Target, a putative polysaccharide deacetylase family protein from Desulfovibrionaceae: MENGTTTYEGWIYGIGEWQYSKISKLLKSAFPDVSYEYLDDNTGTVWISGPSPMFEEDEDNLLATFDLVADQIIESGKGVLLSKKWDNHGSVELKSYEFGSKTWTQKDFQLGA

Starting minibinder, 63 residues: MRYRSGDIVWEFEPAGDDVRLTIRVYLRDPSGGIDEYPFTFHLPPAAARAIARMLRREERRAR

Modelled complex:
């Protein structure tokens, strides 16, 4: 377990190749592992994982980035990004960022103690 | 089909014309127990296959 480090892991379905081209540089600067798979004429799937040094001290930029990503998701699209942060005492903060077309919602999960 | 990425288990099951993806996060709480946090999504088969391919790549790197 890595104390103090926030790591992200997830996927977003429903982003077309053109739409991905608008956000890909930002995503790859923000996360160390970003990949995209074209699925059909109008959509594809983005994979995101790893720590995010760019957002470690700047949650506002993280949320603004999520706004930009959500803007590119088609009406039938959906996704989730899970974040985990270990504190210095072994506790874990789990959050989910559930994405849909032009929207996302955050849930925070209270873990032991 | 099940895939493990660290403390996350990804499970894909047929659900009619879709694939049901269940993501279970397992975390140890301070009392010594293990808590499970499930997230469930229904996806077109092509999207589910793409996610599974990405997970297999992650699984190989982790081992």
């Amino acid at each position: 377990m890595e104390n103090g480090t926030t790591t992200y892991e997830g996927w977003i379905y429903g982003i077309g190749e053109w739409q991905y081209s608008k956000i890909s540089k930002l995503l790859k600067s923000a996360f160390p592992d970003v990949s995209y798979e074209y699925l059909d004429d109008n959509t594809g799937t983005v994979w995101i994982s790893g720590p995010s040094p760019m957002f470690e001290e700047d949650e506002d930029n993280l949320l603004a980035t999520f706004d930009l990503v959500a803007d590119q998701i088609i009406e039938s699209g959906k996704g989730v990004l899970l974040s985990k942060k270990w504190d210095n005492h072994g506790s874990v903060e789990l959050k989910s960022y559930e994405f849909g077309s032009k929207t996302w919602t955050q849930k925070d999960f209270q873990l032991g103690a | 089909m099940r895939y493990r990425s660290g403390d996350i288990v990804w499970e894909f099951e047929p659900a009619g014309d879709d694939v049901r993806l269940t993501i279970r996060v397992y975390l140890r709480d301070p009392s010594g127990g293990i808590d499970e946090y499930p997230f469930t999504f229904h996806l077109p088969p092509a999207a589910a296959r793409a996610i599974a391919r990405m997970l297999r790549r992650e699984e190989r790197r982790a081992r």

The site is a face of the target's β-sheet. The binder's strands cover target W11, V80, L82, L94 and F109, while its helix lies over target Y13 and W47 and reaches the polar D33, S35 and E37. Nothing here is measured in a lab: structures and outcomes alike come from computational prediction.

## Mutant 1: M54N/E58L

M54N/E58L is predicted to bind better and becomes the parent sequence. On the helix, N54 gives up methionine's contact with target T45 but hydrogen-bonds to target S35. L58 loses glutamate's hydrogen bonds to target W47 and S49, yet removes a negative charge near target D33. Both still rest against W47. The new hydrogen bond or the relieved repulsion could explain the gain.

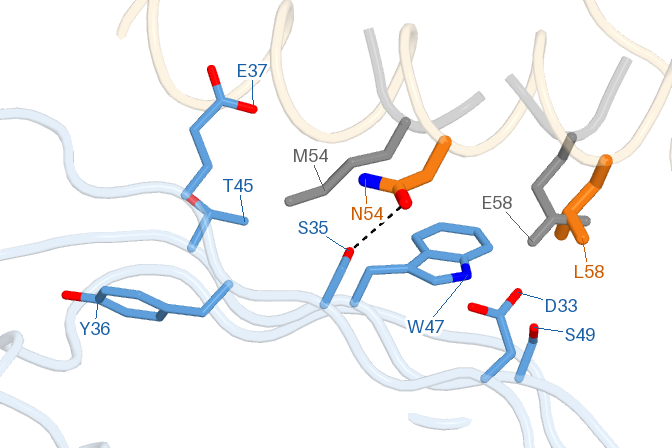
M54N/E58L near target D33, S35 and W47, with old side chains gray, new ones orange and target residues blue. The close-ups each come from a single predicted structure, whose polar contacts are dashed; the text counts only contacts that most of the models share.

## Mutant 2: S5Y/N54W

S5Y/N54W is predicted to bind far worse. Y5, on the first strand, touches target E9 without serine's hydrogen bond, and W54 likewise keeps contact with target S35 but loses its hydrogen bond. Large rings seem poor substitutes for these small polar groups.

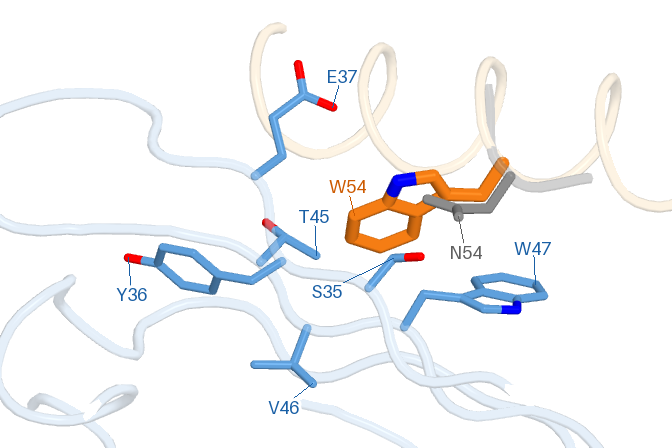
N54W beside target S35 and W47.

## Mutant 3: D7S/Y37H/R57L

Predicted binding worsens with D7S/Y37H/R57L. Loop residue S7 lets go of target W86, and L57 cannot form arginine's salt bridge with target D33. On the fourth strand, H37 keeps target F109 but loses L94 and the hydrogen bond to the Q110 backbone. Any of these losses could matter.

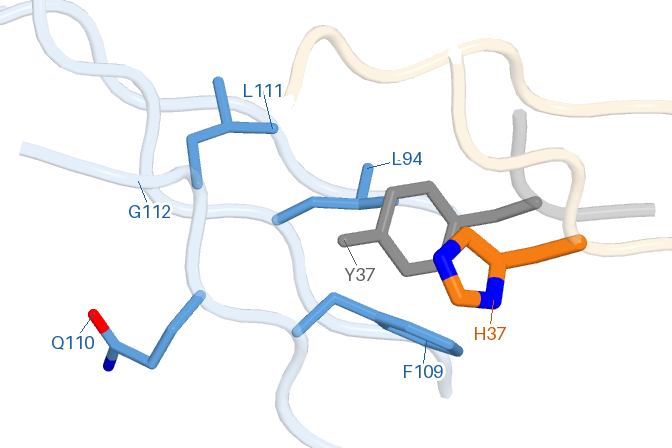
Y37H near target L94, F109 and Q110.

## Mutant 4: L21I/L27Y/Y37A

L21I/L27Y/Y37A brings a large drop in predicted binding. On the third strand, I21 loses target W11, while Y27 leaves leucine's place against target V92, L94 and L111 and only grazes Q110 and G112. Of tyrosine's partners, A37 retains just target F109. Thinner hydrophobic packing is the likely cause.

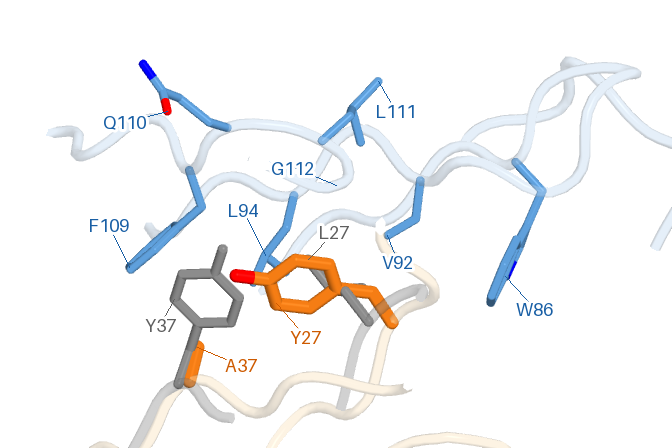
L27Y/Y37A near target V92, L94, F109 and L111.

## Mutant 5: I23W/I51Q

I23W/I51Q is expected to bind far worse. Third-strand I23 only brushes target W11, V80 and L82, whereas W23 presses against them and G10. In the helix, polar Q51 keeps target W11 but loses W47. Binder S5 and W10 also lose target E9, so the added bulk may be displacing neighboring strands.

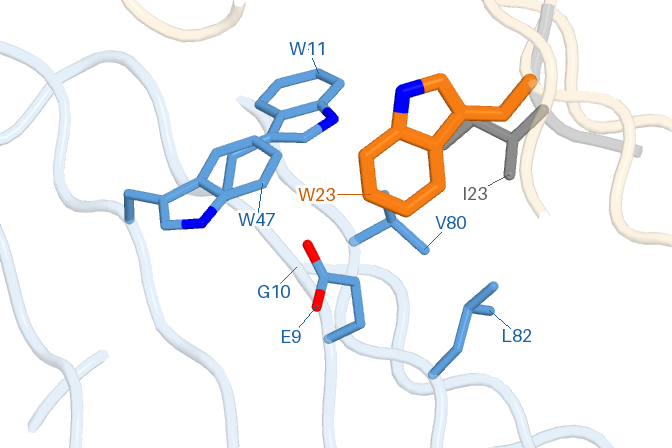
I23W among target G10, W11, V80 and L82.

## Mutant 6: D35E/Y37L/L58A

With D35E/Y37L/L58A, the model predicts worse binding. The longer E35, on the fourth strand, loses aspartate's hydrogen bond to the target G112 backbone. L37 holds target F109 but not L94 or Q110, and A58 no longer reaches target W47. Both length and shape appear to matter.

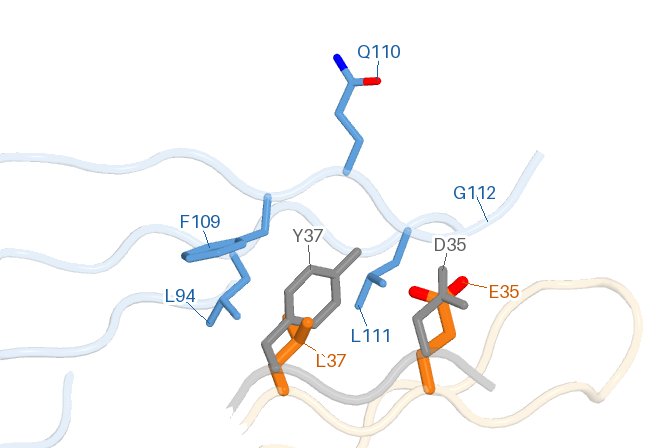
D35E/Y37L near target L94, F109, Q110 and G112.

## Mutant 7: L21D/L27Q/A47G

L21D/L27Q/A47G is predicted to bind far worse. The model cannot place it reliably, so its contacts are unknown. In the parent sequence, L21 meets target W11, L27 meets target V92, L94 and L111, and A47 meets target Y13. Polar replacements probably suit these greasy surfaces poorly, and glycine may loosen the helix.

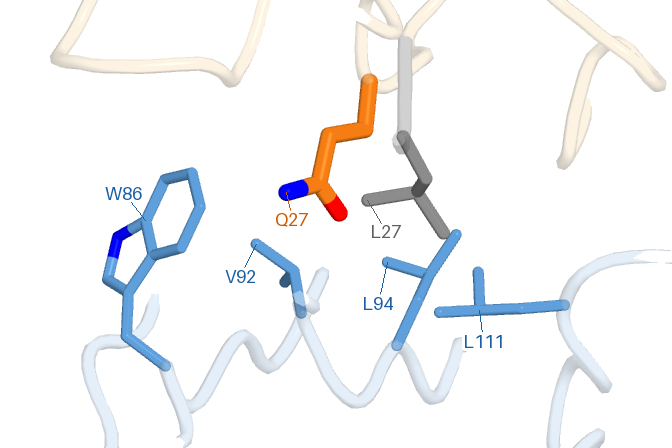
L27Q laid onto the parent sequence's pose, near target V92, L94 and L111.

## Mutant 8: W10Y/D29N/P30A

W10Y/D29N/P30A improves predicted binding and is carried forward. On the second strand, Y10 trades tryptophan's packing against target E9, W11 and W47 for a hydrogen bond to E9, which binder I8 now touches too. N29, like aspartate, only skims target L111 and G112, and loop residue A30 loses proline's contact with L111. Pairing a hydroxyl with a carboxylate plausibly helps, though no mutation is tested alone.

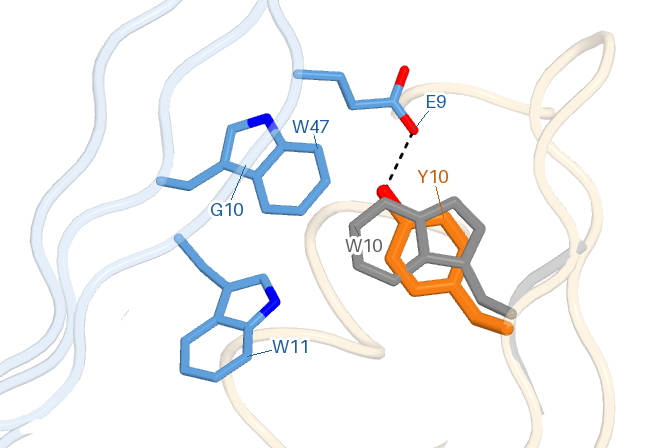
W10Y near target E9, W11 and W47.

## Mutant 9: V25I/R28H

The prediction for V25I/R28H is worse binding. On the third strand, I25 adds target L82 to valine's contact with L94. R28 only grazes target L111, while H28 forms a backbone hydrogen bond with target G112. Binder I8 loses target E9, but the contacts do not clearly explain the decline.

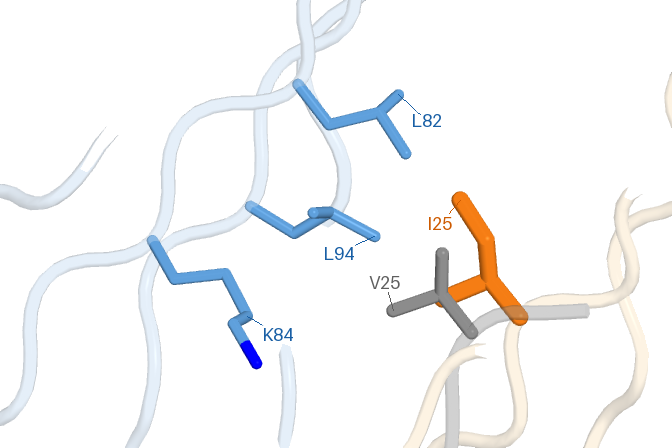
V25I near target L82 and L94.

## Mutant 10: V25M/L43I

V25M/L43I is predicted to bind worse. M25 also adds target L82 to L94, but binder Y37 loses L94. At the end of the fourth strand, I43 keeps target W11 and K78 and loses Y13. Isoleucine branches closer to the backbone than leucine, which may limit its reach.

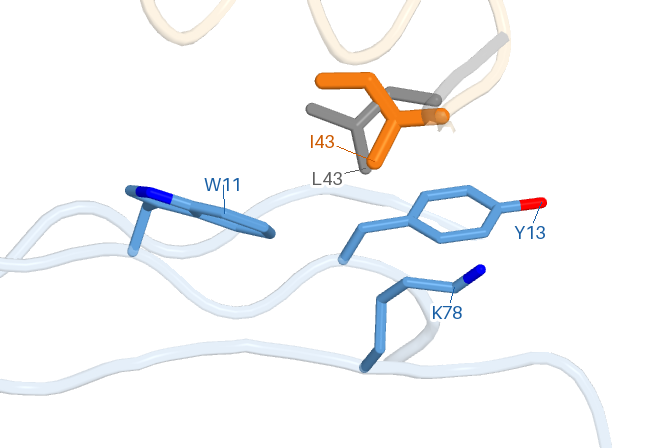
L43I beside target W11, Y13 and K78.

## Mutant 11: F41E/L43I

Modelled binding is worse for F41E/L43I. On the fourth strand, E41 occupies phenylalanine's place against target W11 and V80, bringing its charge close to target E98. I43 again loses target Y13. Repulsion and lost packing may both contribute.

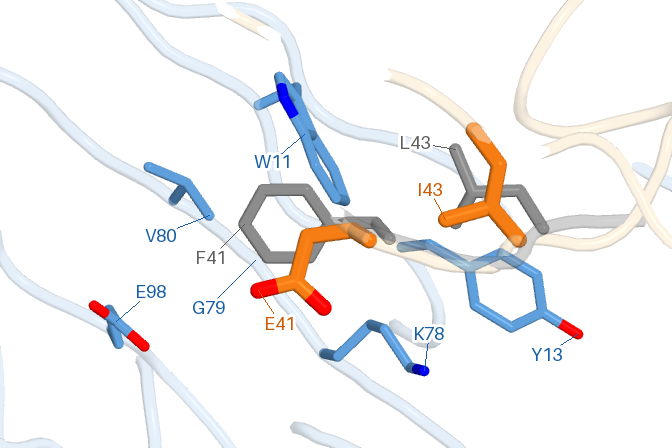
F41E/L43I near target W11, Y13, V80 and E98.

## Mutant 12: M1V/F41E/A50S

M1V/F41E/A50S is also expected to bind worse. Neither residue at position 1 makes lasting target contact. Helix residue S50 keeps alanine's partners, target E37 and T45, and adds a hydrogen bond to E37. E41 again sits against target W11 and V80 near E98, a likely liability.

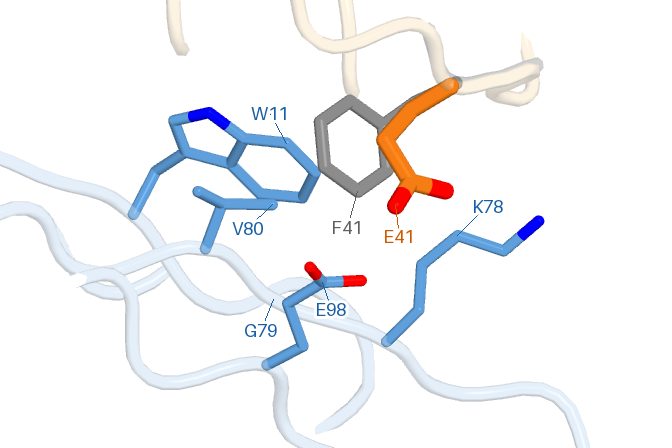
F41E near target W11, V80 and E98.

## Mutant 13: M1V/F41E

M1V/F41E lowers predicted binding. V1 still has no steady target partner, which points to position 41. E41 keeps target W11 and swaps V80 for a salt bridge with K78, but remains near E98. In this pose, the bridge apparently cannot offset the repulsion and the missing ring.

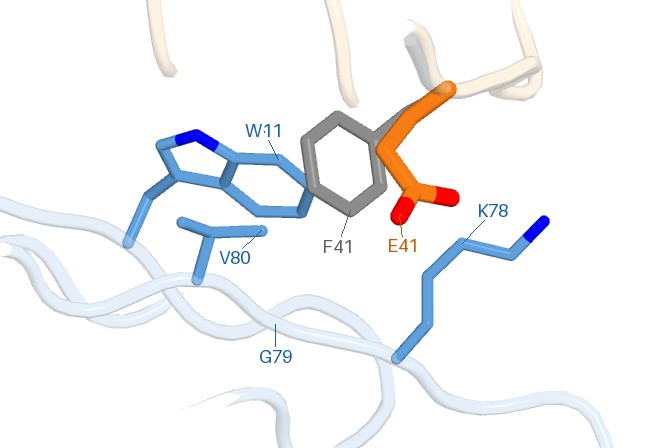
F41E near target W11, K78 and V80.

## Mutant 14: R28E/Y37W/L43M

R28E/Y37W/L43M is predicted to bind far worse. E28, like arginine, hardly meets target L111. W37 adds L111 to tyrosine's contacts with target L94 and F109, while M43 keeps target W11 but loses Y13 and K78. Those losses may contribute, though the charge reversal and larger ring cannot be excluded.

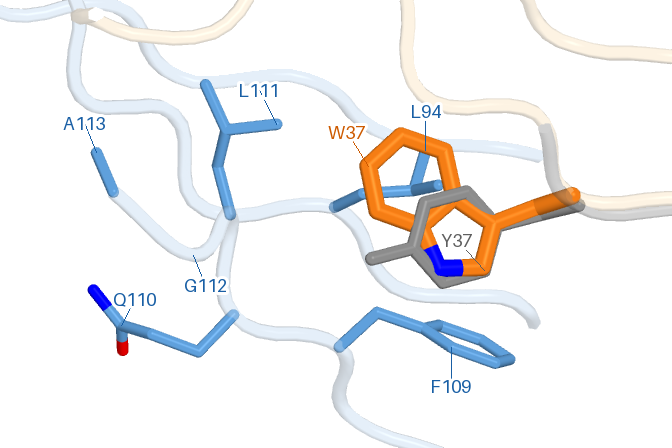
Y37W against target L94, F109 and L111.

## Mutant 15: V25M/F41E

V25M/F41E is predicted to bind better and becomes the parent sequence. M25 leaves valine's partner, target L94, for W86 and L111. E41 leaves target W11 and V80 and lies against K78, no longer close to E98. Binder L27 gains target W86 and G112 while losing L94, and binder F39 loses target L82 and S96.

Both mutations appeared earlier in mutants with worse predicted binding. Together they seem to shift the strands, giving methionine a new hydrophobic patch and sparing glutamate the repulsion.

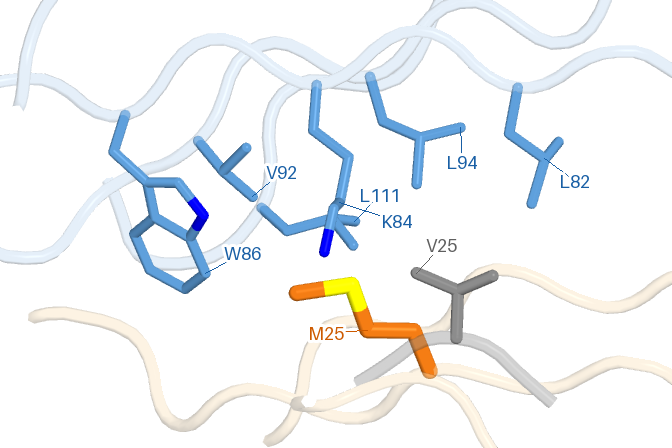
V25M near target W86, L94 and L111.

## Mutant 16: M25R/N54R

Predicted binding falls sharply with M25R/N54R. R25 abandons target W86 and L111 for L82 and L94, hydrogen-bonding to the backbone of S83 and K95. R54 keeps asparagine's contacts with target S35 and W47 and adds a salt bridge to D33. Binder L27 also loses target W86. The new polar bonds probably fail to repay the cost of putting a charge among hydrophobic residues.

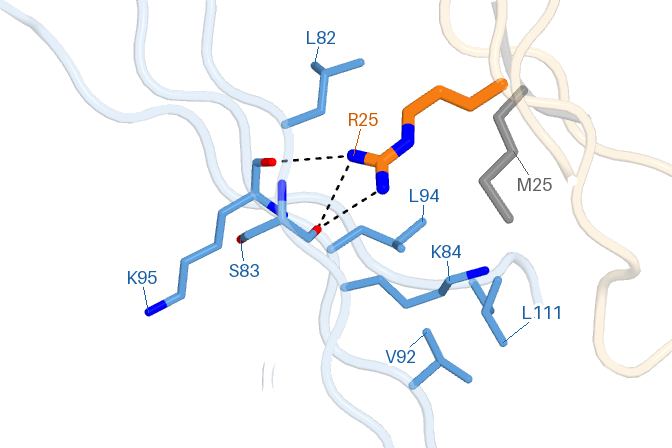
M25R near target L82, S83, L94 and K95.

## What the target wants

Mutant 15 is the best design overall and is predicted to bind far better than the start, with a confidently modelled interface. It carries W10Y/V25M/D29N/P30A/F41E/M54N/E58L.

Final sequence: MRYRSGDIVYEFEPAGDDVRLTIRMYLRNASGGIDEYPFTEHLPPAAARAIARNLRRLERRAR

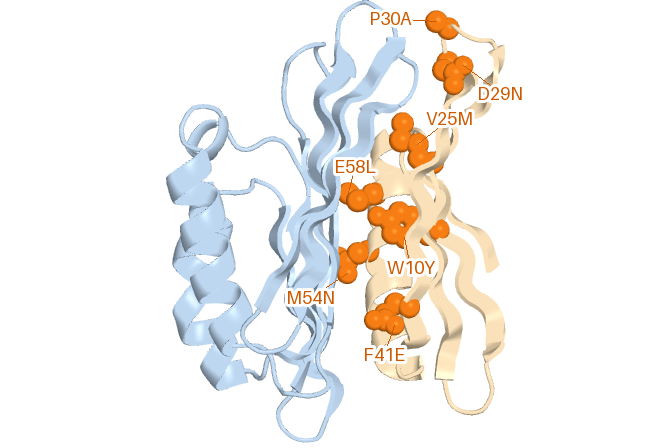
The final complex, with the target pale blue, the binder pale orange and side chains that differ from the start as orange spheres.

The predictions favor a hydrophobic center. Binder L21, F39, L43 and I51 surround target W11, with L43 also reaching Y13, and binder L55 and L58 cover target W47. Binder M25 and L27 meet target W86 and L111, while Y37 spans target L82, L94 and F109 and hydrogen-bonds to S96. Every mutant replacing Y37 or L43 has worse predicted binding, though each includes other mutations.

Around the edge, the predictions favor matched polar groups: binder S5 and Y10 for target E9, binder N54 for target S35, binder D35 for the target G112 backbone, and arginines at 53 and 57 for target E37 and D33.

They disfavor acidic side chains close to target D33 or E98, polar replacements at binder positions 21, 25, 27 and 51, and tryptophan at 23 or 54, all judged from combined mutations. Glutamate at 41 is favored only alongside M25, so a mutation's value can depend on the changes that accompany it.